# Nanobody mutants against a Myxococcia Hpt domain-containing protein

Target sequence: MSERKPPIRSTQEDVPDLVQAIDRFVIGLAERIDAIQDAELQASLAELGRLAGALAGDADRLGYPGLALVARNAVSASTDGKRDAVQDAVVELTEIAQRVRQGHRGAA

Starting nanobody, numbered sequentially along the chain: QVQLVESGGALVQPGGSLRLSCAASGFTEPIIVIRWYRQAPGKEREWVAGMYVSRGKTSYEDSVKGRFTISRDDARNTVYLQMNSLKPEDTAVYYCNVQTSKKYWGQGTQVTVSS

Predicted structure:
Amino acid sequence: MSERKPPIRSTQEDVPDLVQAIDRFVIGLAERIDAIQDAELQASLAELGRLAGALAGDADRLGYPGLALVARNAVSASTDGKRDAVQDAVVELTEIAQRVRQGHRGAA
Amino acid sequence: QVQLVESGGALVQPGGSLRLSCAASGFTEPIIVIRWYRQAPGKEREWVAGMYVSRGKTSYEDSVKGRFTISRDDARNTVYLQMNSLKPEDTAVYYCNVQTSKKYWGQGTQVTVSS
Repeated sequence: MSERKPPIRSTQEDVPDLVQAIDRFVIGLAERIDAIQDAELQASLAELGRLAGALAGDADRLGYPGLALVARNAVSASTDGKRDAVQDAVVELTEIAQRVRQGHRGAA
Repeated sequence: QVQLVESGGALVQPGGSLRLSCAASGFTEPIIVIRWYRQAPGKEREWVAGMYVSRGKTSYEDSVKGRFTISRDDARNTVYLQMNSLKPEDTAVYYCNVQTSKKYWGQGTQVTVSS
């Protein structure tokens, strides 16, 4: 039986100036994860590192430190050519991204 | 305990079709990624096809694109590789690989494409 993990909310969700940016980030997150998954399947490590690095930066800025950490782990694994570690990191990114979307309420 | 059992490998003529199955049981975590690999005699194992399960996103190695289709039957917890227009260079042992937080491998099934 699967472990039930709580939704993840932004640590910056109460900052009025960031509300729209957080909303756009969460709405677009599935597409970014999809692109990272494609890069992993095809072993396109340079492309994966670029996509994960950009994701880490946005996640840090918008209050998703756990997501940023996992994205940085993916960058390190891709840079080091450690394919097994890249596969593990992308699976973790996939799971964390779902929790982020679950935690984002009321996005229209 | 986790089990992956491949089946469907056979001897087939060039241009023929086969459907490989990989029956998955004993999983206590959600399956996130499903991959097929193959290994020809004297060669390294190579990736053939993959699918991230939650979105149905698939990808294929260039030499099989358009000929092979990866799919999944959630109700039967079974992964498939439909192989059409088979060529002698497709001859290999085909392996099912499934990933949760851990990676699991099947034992392989032999596909031979010969006149």

All structures and effects here are computed predictions, unverified by measurement.

## CDR2 and CDR3

The first mutant is Y52N/S54F/S59I. In CDR2, Tyr52 lies against target Gln37, Leu41 and Val90 and hydrogen-bonds to Glu40. Ser54 grazes target Gln98, and Ser59 meets Leu41 and hydrogen-bonds to Gln42. On this prediction, the mutations would weaken binding. Ile59 rests on target Asp38, Leu41 and Gln42, but Phe54 finds no lasting partner and Asn52 only brushes Gln37 and Leu41, probably too short to replace the ring.

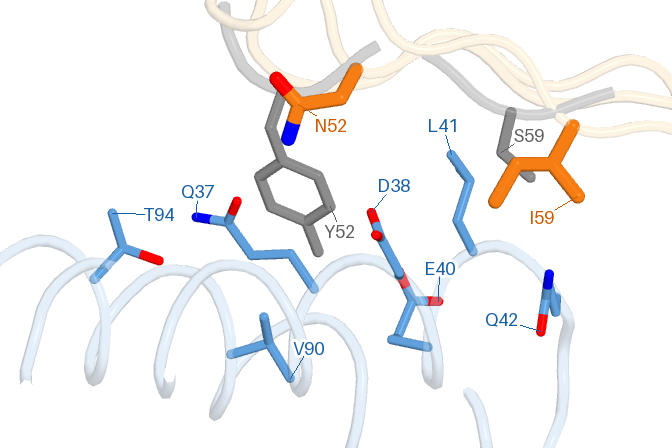
Y52N and S59I near target Gln37, Glu40, Leu41 and Gln42, with old side chains gray, new ones orange and target residues blue. Dashes in these pictures mark polar contacts in a single prediction; a bond that most other predictions lack is treated as absent in the text.

T100L/K103R changes CDR3, where Thr100 skims target Val91 and Lys103 forms a salt bridge with Asp84 and a hydrogen bond with Gln87. Predicted affinity rises above the starting design's, and both mutations are carried forward. Leu100 stays peripheral, while Arg103 bonds to target Gln87 and the Asp84 backbone and pairs with Asp88. Its broad guanidinium group plausibly spans this acidic patch better than lysine's single amine.

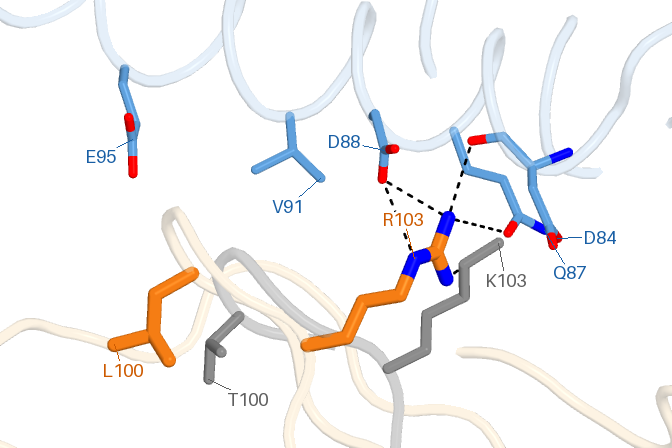
K103R and T100L with target Asp84, Gln87, Asp88, Val91 and Glu95.

Y52M/L100M replaces the Tyr52 ring on target Leu41 and Val90, along with Leu100, which lightly touches Val91 and Glu95. The predicted effect on binding is unfavorable. Met100 remains marginal, and Met52 keeps only target Gln37, suggesting that a flexible chain covers this surface poorly.

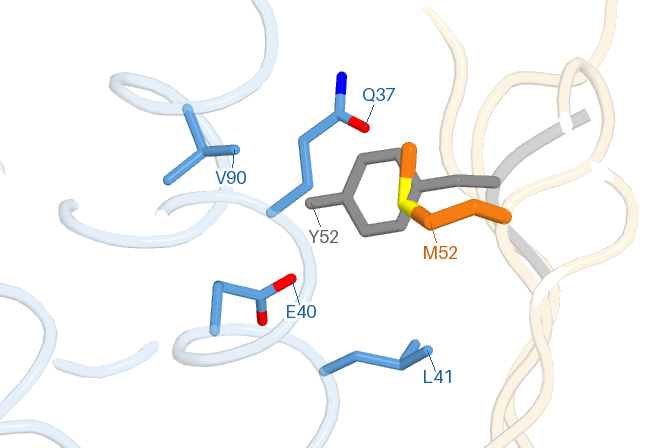
Y52M with target Gln37, Glu40, Leu41 and Val90.

T28Y/Y52L pairs another Tyr52 substitution with one at Thr28, a CDR1 residue without stable target contact. The model indicates a probable impairment. Tyr28 is also unengaged. Leu52 retains target Gln37 and Leu41 but misses Val90 and cannot hydrogen-bond to Glu40, so hydrophobicity alone seems insufficient.

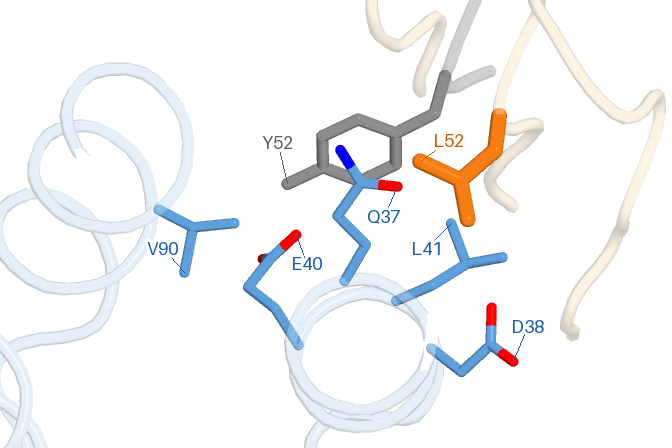
Y52L with target Gln37, Glu40, Leu41 and Val90.

In R35T/S59M, the outgoing Arg35 leans on target Gln87, and Ser59 touches Leu41 and bonds to its backbone. Predicted binding holds steady, and neither mutation is kept. Thr35 hydrogen-bonds to target Gln87 while Met59 lies against Leu41 and Gln42, apparently an even exchange.

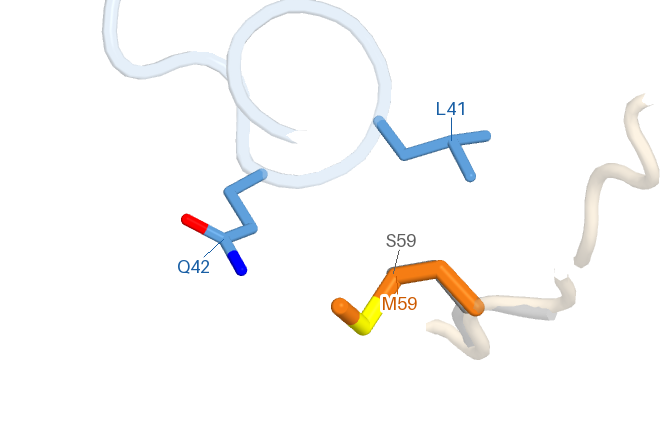
S59M beside target Leu41 and Gln42.

Y52R/R103F takes Tyr52 from around target Glu40 and Leu41, and Arg103 from Asp84, Gln87 and Asp88. Binding is predicted to be much weaker. The model cannot place this mutant reliably, so no new contacts can be read. Disturbing both sites at once may leave too little to hold it.

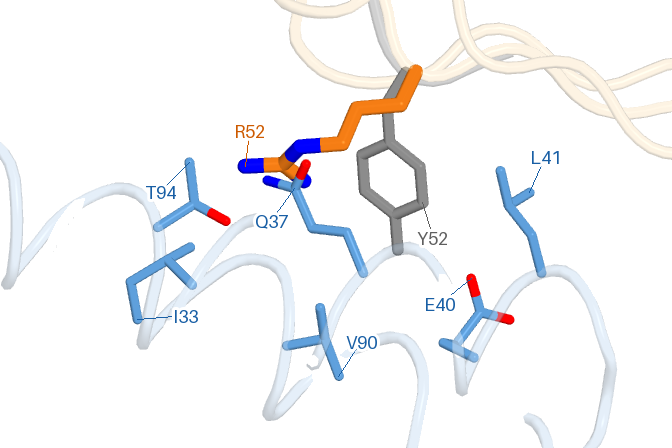
Y52R, laid onto the earlier design's pose, with target Gln37, Glu40, Leu41 and Val90.

## CDR1 and the surface around target Val91

E29F/I32L alters Glu29, which sits near the like-charged target Glu95, and Ile32, which covers Val91, Thr94 and Glu95. Predicted affinity sinks far below the best design so far. Phe29 reaches target Met1 and Ser2, but Leu32 holds only Glu95, and binder Arg103 loses its bond to Gln87. Leucine's different branching may fit this helix less well.

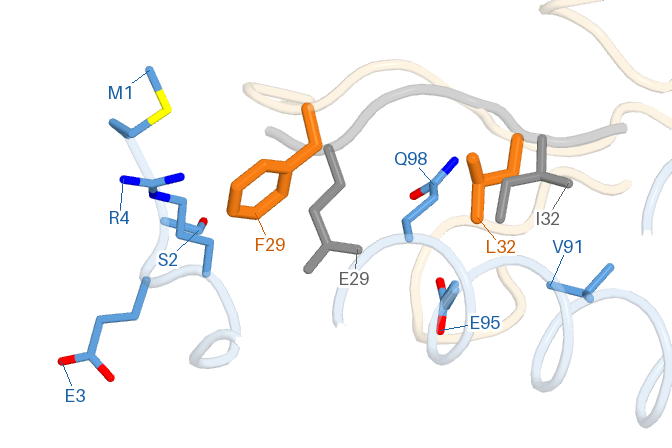
I32L and E29F with target Met1, Ser2, Val91 and Glu95.

R35G/Y52F/S101A removes the Arg35 side chain from target Gln87, the Tyr52 hydroxyl from Glu40, and the Ser101 hydroxyl from the fringe of Glu95. The computed effect is strongly unfavorable. Phe52 preserves the ring's contacts with target Gln37, Leu41 and Val90, Gly35 loses touch, and Ala101 stays marginal. The missing Glu40 hydrogen bond and the gap at position 35 could both contribute.

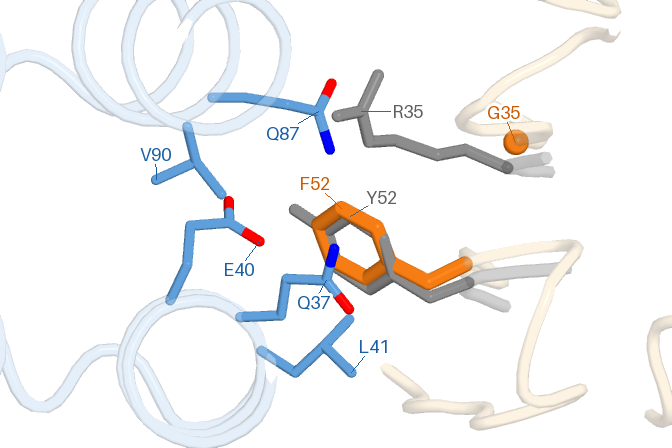
Y52F and R35G with target Gln37, Glu40, Leu41, Gln87 and Val90.

T28V/Q99I changes the unengaged Thr28 and CDR3's Gln99, which hydrogen-bonds to target Asp88 and rests on Val91. The prediction is a large impairment. Val28 makes no lasting contact. Ile99 lies against target Gln87 and Val91 but offers Asp88 no hydrogen bond, the likeliest cost.

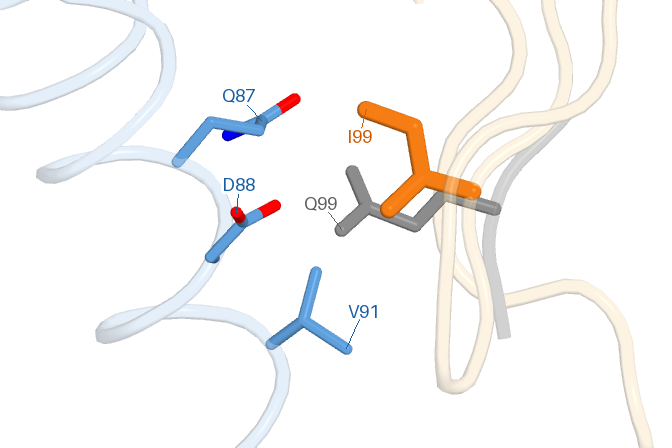
Q99I with target Gln87, Asp88 and Val91.

E29S/V33A replaces Glu29, near target Glu95, and Val33, at the edge of Val91. Predicted binding improves, and both mutations are kept. Ser29 grazes target Glu3 and Ala33 still skims Val91. The binder's framework Tyr37 gains hydrogen bonds to target Asp84 and Gln87, and Tyr52 settles against Glu40. Relief of charge repulsion may help, though the mutations are not tested separately.

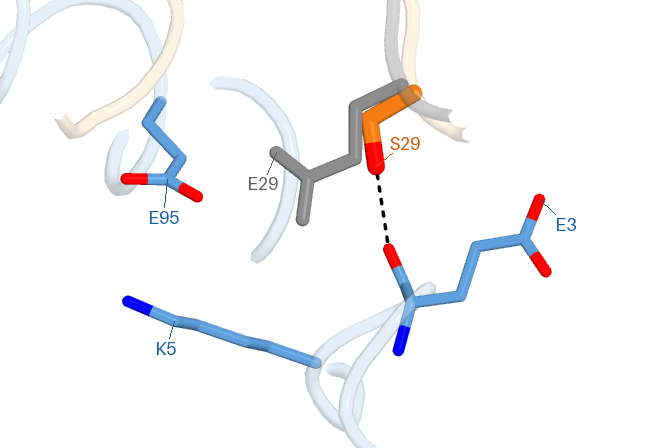
E29S with target Glu3, Lys5 and Glu95.

## The target's acidic side chains

In T58D/R103A, Thr58 starts out just touching target Leu41, while Arg103 bridges Asp84 and Asp88 and bonds to Gln87. On this prediction, binding would be far weaker. Asp58 remains peripheral and Ala103 reaches nothing. Losing the arginine's network probably dominates, although added negative charge may also suit this acidic face poorly.

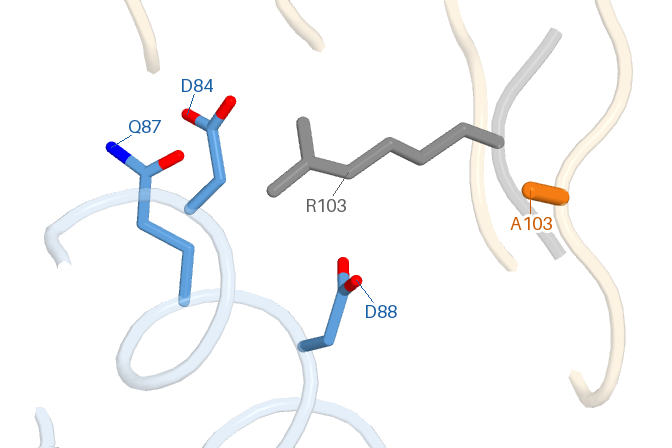
R103A with target Asp84, Gln87 and Asp88.

S29G/S54R/S101T replaces serines that only brush the target: Ser29 at Glu3, Ser54 at Gln37, and Ser101 at Val91 and Glu95. Predicted affinity climbs above the best design so far, and all three mutations are carried forward. Gly29 drops out of contact, Arg54 forms a salt bridge with target Asp34, and Thr101 sits against Glu95. Both the complementary charge and threonine's extra methyl plausibly contribute.

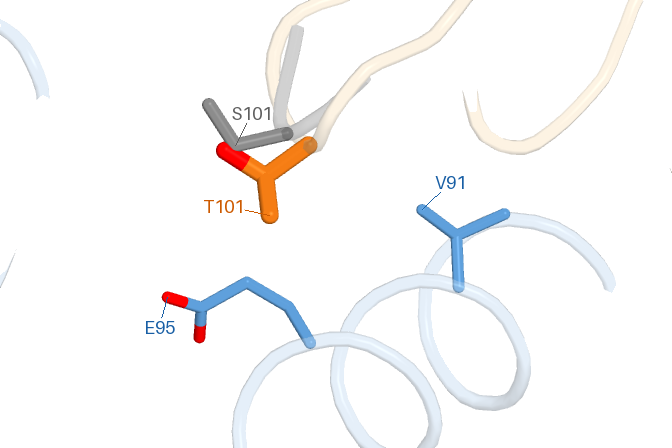
S101T with target Val91 and Glu95.

I32S/Y104N shrinks Ile32, which spans target Val91, Thr94 and Glu95, and Tyr104, which has no consistent partner. The predicted effect is very unfavorable. Asn104 is likewise unengaged, and Ser32 keeps only target Val91, probably lacking the bulk to cover the helix.

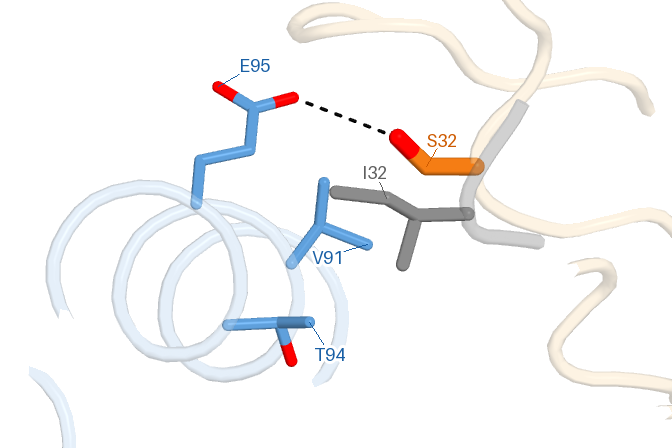
I32S with target Val91, Thr94 and Glu95.

G50L/S59L/R103M changes Gly50, barely within reach of target Leu41, Ser59, bonded to that residue's backbone, and Arg103, paired with Asp84 and Asp88. Modelled binding worsens. The binder shifts, with Leu50 meeting target Gln87, Leu59 meeting Glu40 and Leu41, and Met103 disengaged. Binder Arg35 picks up target Asp88, perhaps partly offsetting the lost arginine.

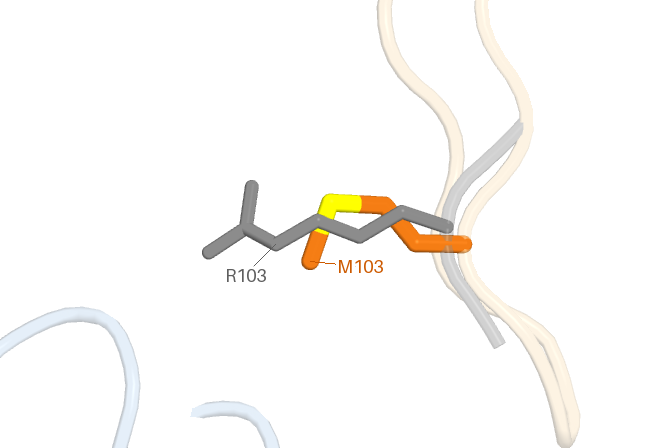
R103M, with the old binder laid onto the new pose and no target residue near enough to draw.

## The helical face, from target Asp34 to Glu95

Y52I/T101D replaces Tyr52, set among target Gln37, Glu40, Leu41 and Val90, and Thr101, against Glu95. A large loss of affinity is expected. The pose moves: Ile52 retains only target Leu41, Asp101 just grazes Val91, and binder Ile32 loses its contacts. Removing the ring and placing a carboxylate near target Glu95 may each unseat the binder.

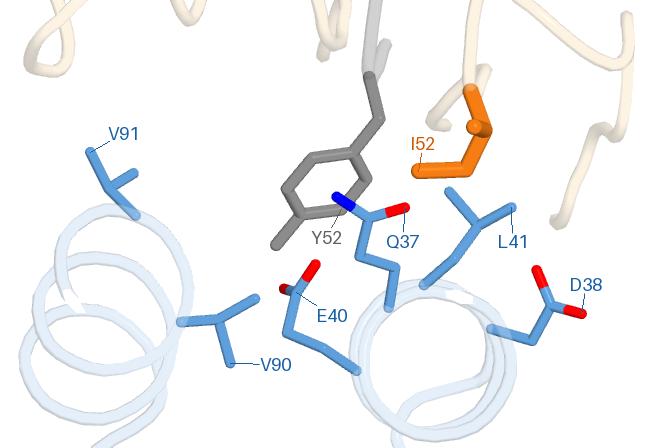
Y52I with target Gln37, Glu40, Leu41 and Val90.

R35H/R103Y exchanges the arginine on target Gln87 and the one bridging Asp84 and Asp88. Binding is predicted to weaken sharply. His35 maintains the Gln87 contact, but Tyr103 merely rests on target Asp88, which points to the vanished salt bridges and hydrogen bonds.

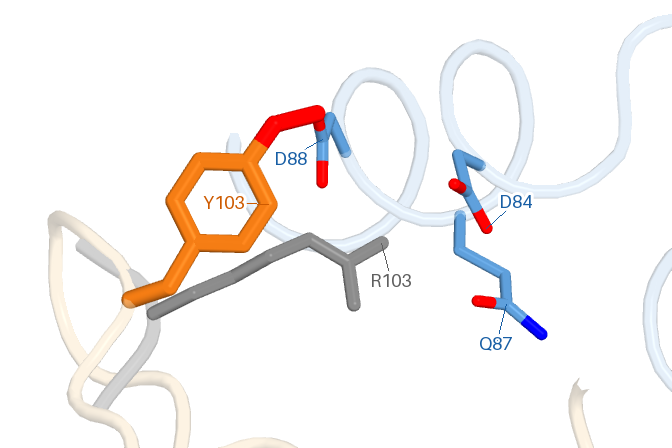
R103Y with target Asp84, Gln87 and Asp88.

I32L/K57V/T58I revisits Ile32, on target Val91, Thr94 and Glu95. Lys57 lightly touches target Asp38 and Leu41, and Thr58 skims Leu41. Predicted affinity falls well below the best design so far. Val57 rests on target Leu41, Ile58 stays marginal, and Leu32 again misses Thr94. These modest changes do not fully explain so large a drop.

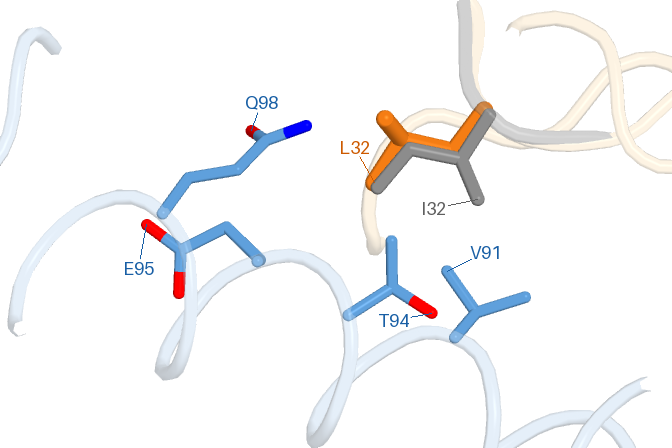
I32L with target Val91, Thr94, Glu95 and Gln98.

R103Y/Y104H changes Arg103, at target Asp84, Gln87 and Asp88, and its unengaged neighbor Tyr104. The computed effect is strongly unfavorable. His104 finds no partner. Tyr103 now hydrogen-bonds to target Asp88 as well as resting on it, but a neutral hydroxyl seems a poor substitute for the positive charge.

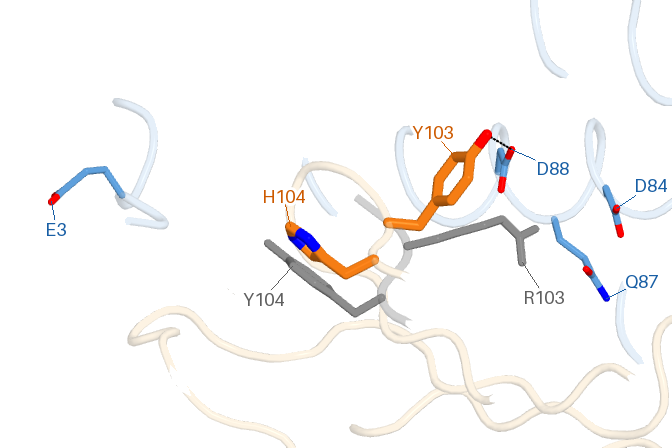
R103Y and Y104H with target Glu3, Asp84, Gln87 and Asp88.

R55T/L100F replaces Arg55, which pairs with target Asp34 and Asp38 and bonds to the Asp34 backbone, and Leu100, which brushes Glu3 and Val91. The prediction is a wash, and neither mutation is kept. Thr55 still touches target Asp34, and Phe100 stays peripheral. Binder Lys57 takes up a salt bridge with target Asp38, possibly compensating.

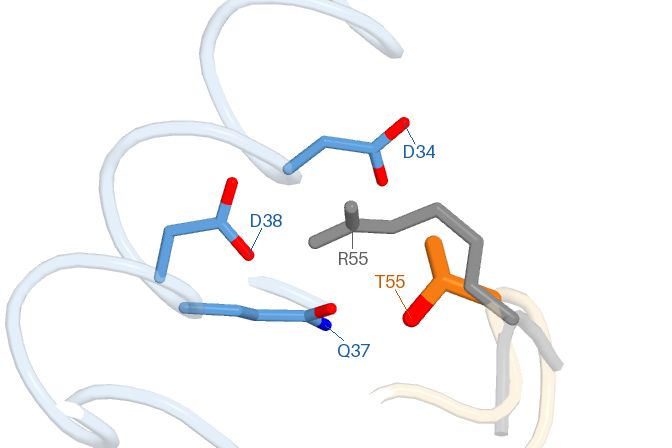
R55T with target Asp34, Gln37 and Asp38.

## The whole interface

The best design overall carries E29G/V33A/S54R/T100L/S101T/K103R. It is predicted to bind far better than the starting nanobody, with a confidently modelled interface.

Its sequence: QVQLVESGGALVQPGGSLRLSCAASGFTGPIIAIRWYRQAPGKEREWVAGMYVRRGKTSYEDSVKGRFTISRDDARNTVYLQMNSLKPEDTAVYYCNVQLTKRYWGQGTQVTVSS

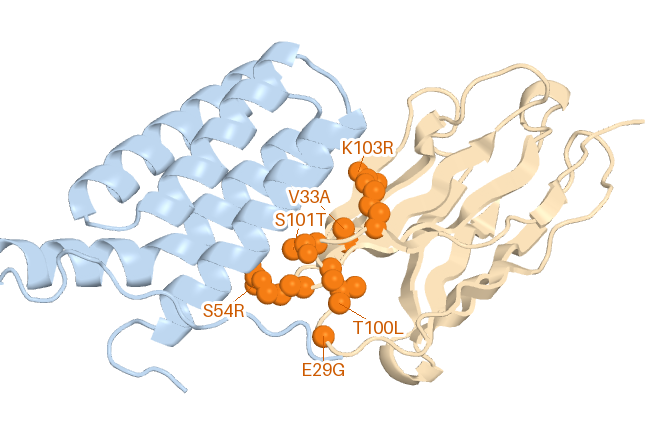
The final complex, with the target pale blue, the binder pale orange and side chains that differ from the start as orange spheres.

The predictions favor a binder that meets this acidic helical face with positive charges and hydrogen-bond donors while covering its nonpolar spots. Because mutations always come in combination, each individual preference is an inference.

The most consistent preferences are at binder positions 52, 103 and 32. Tyrosine at 52 supplies a ring for target Gln37, Leu41 and Val90 and a hydroxyl for Glu40. Arginine at 103 links target Asp84, Gln87 and Asp88. Isoleucine at 32 covers target Val91, Thr94 and Glu95. Every mutant replacing one of these residues is predicted to bind less well.

In support, the models favor Gln99 as a donor to target Asp88, Thr101 against Glu95, Tyr37 bonded to Asp84 and Gln87, and Arg54 and Arg55 toward Asp34 and Asp38. Position 29 does well small and uncharged. Positions 35, 55, 59 and 100 tolerate some substitutions.

The predictions argue against placing acidic residues near target Glu95, shrinking the main contact residues, and trading polar partners of Glu40, Asp84 or Asp88 for hydrophobic bulk.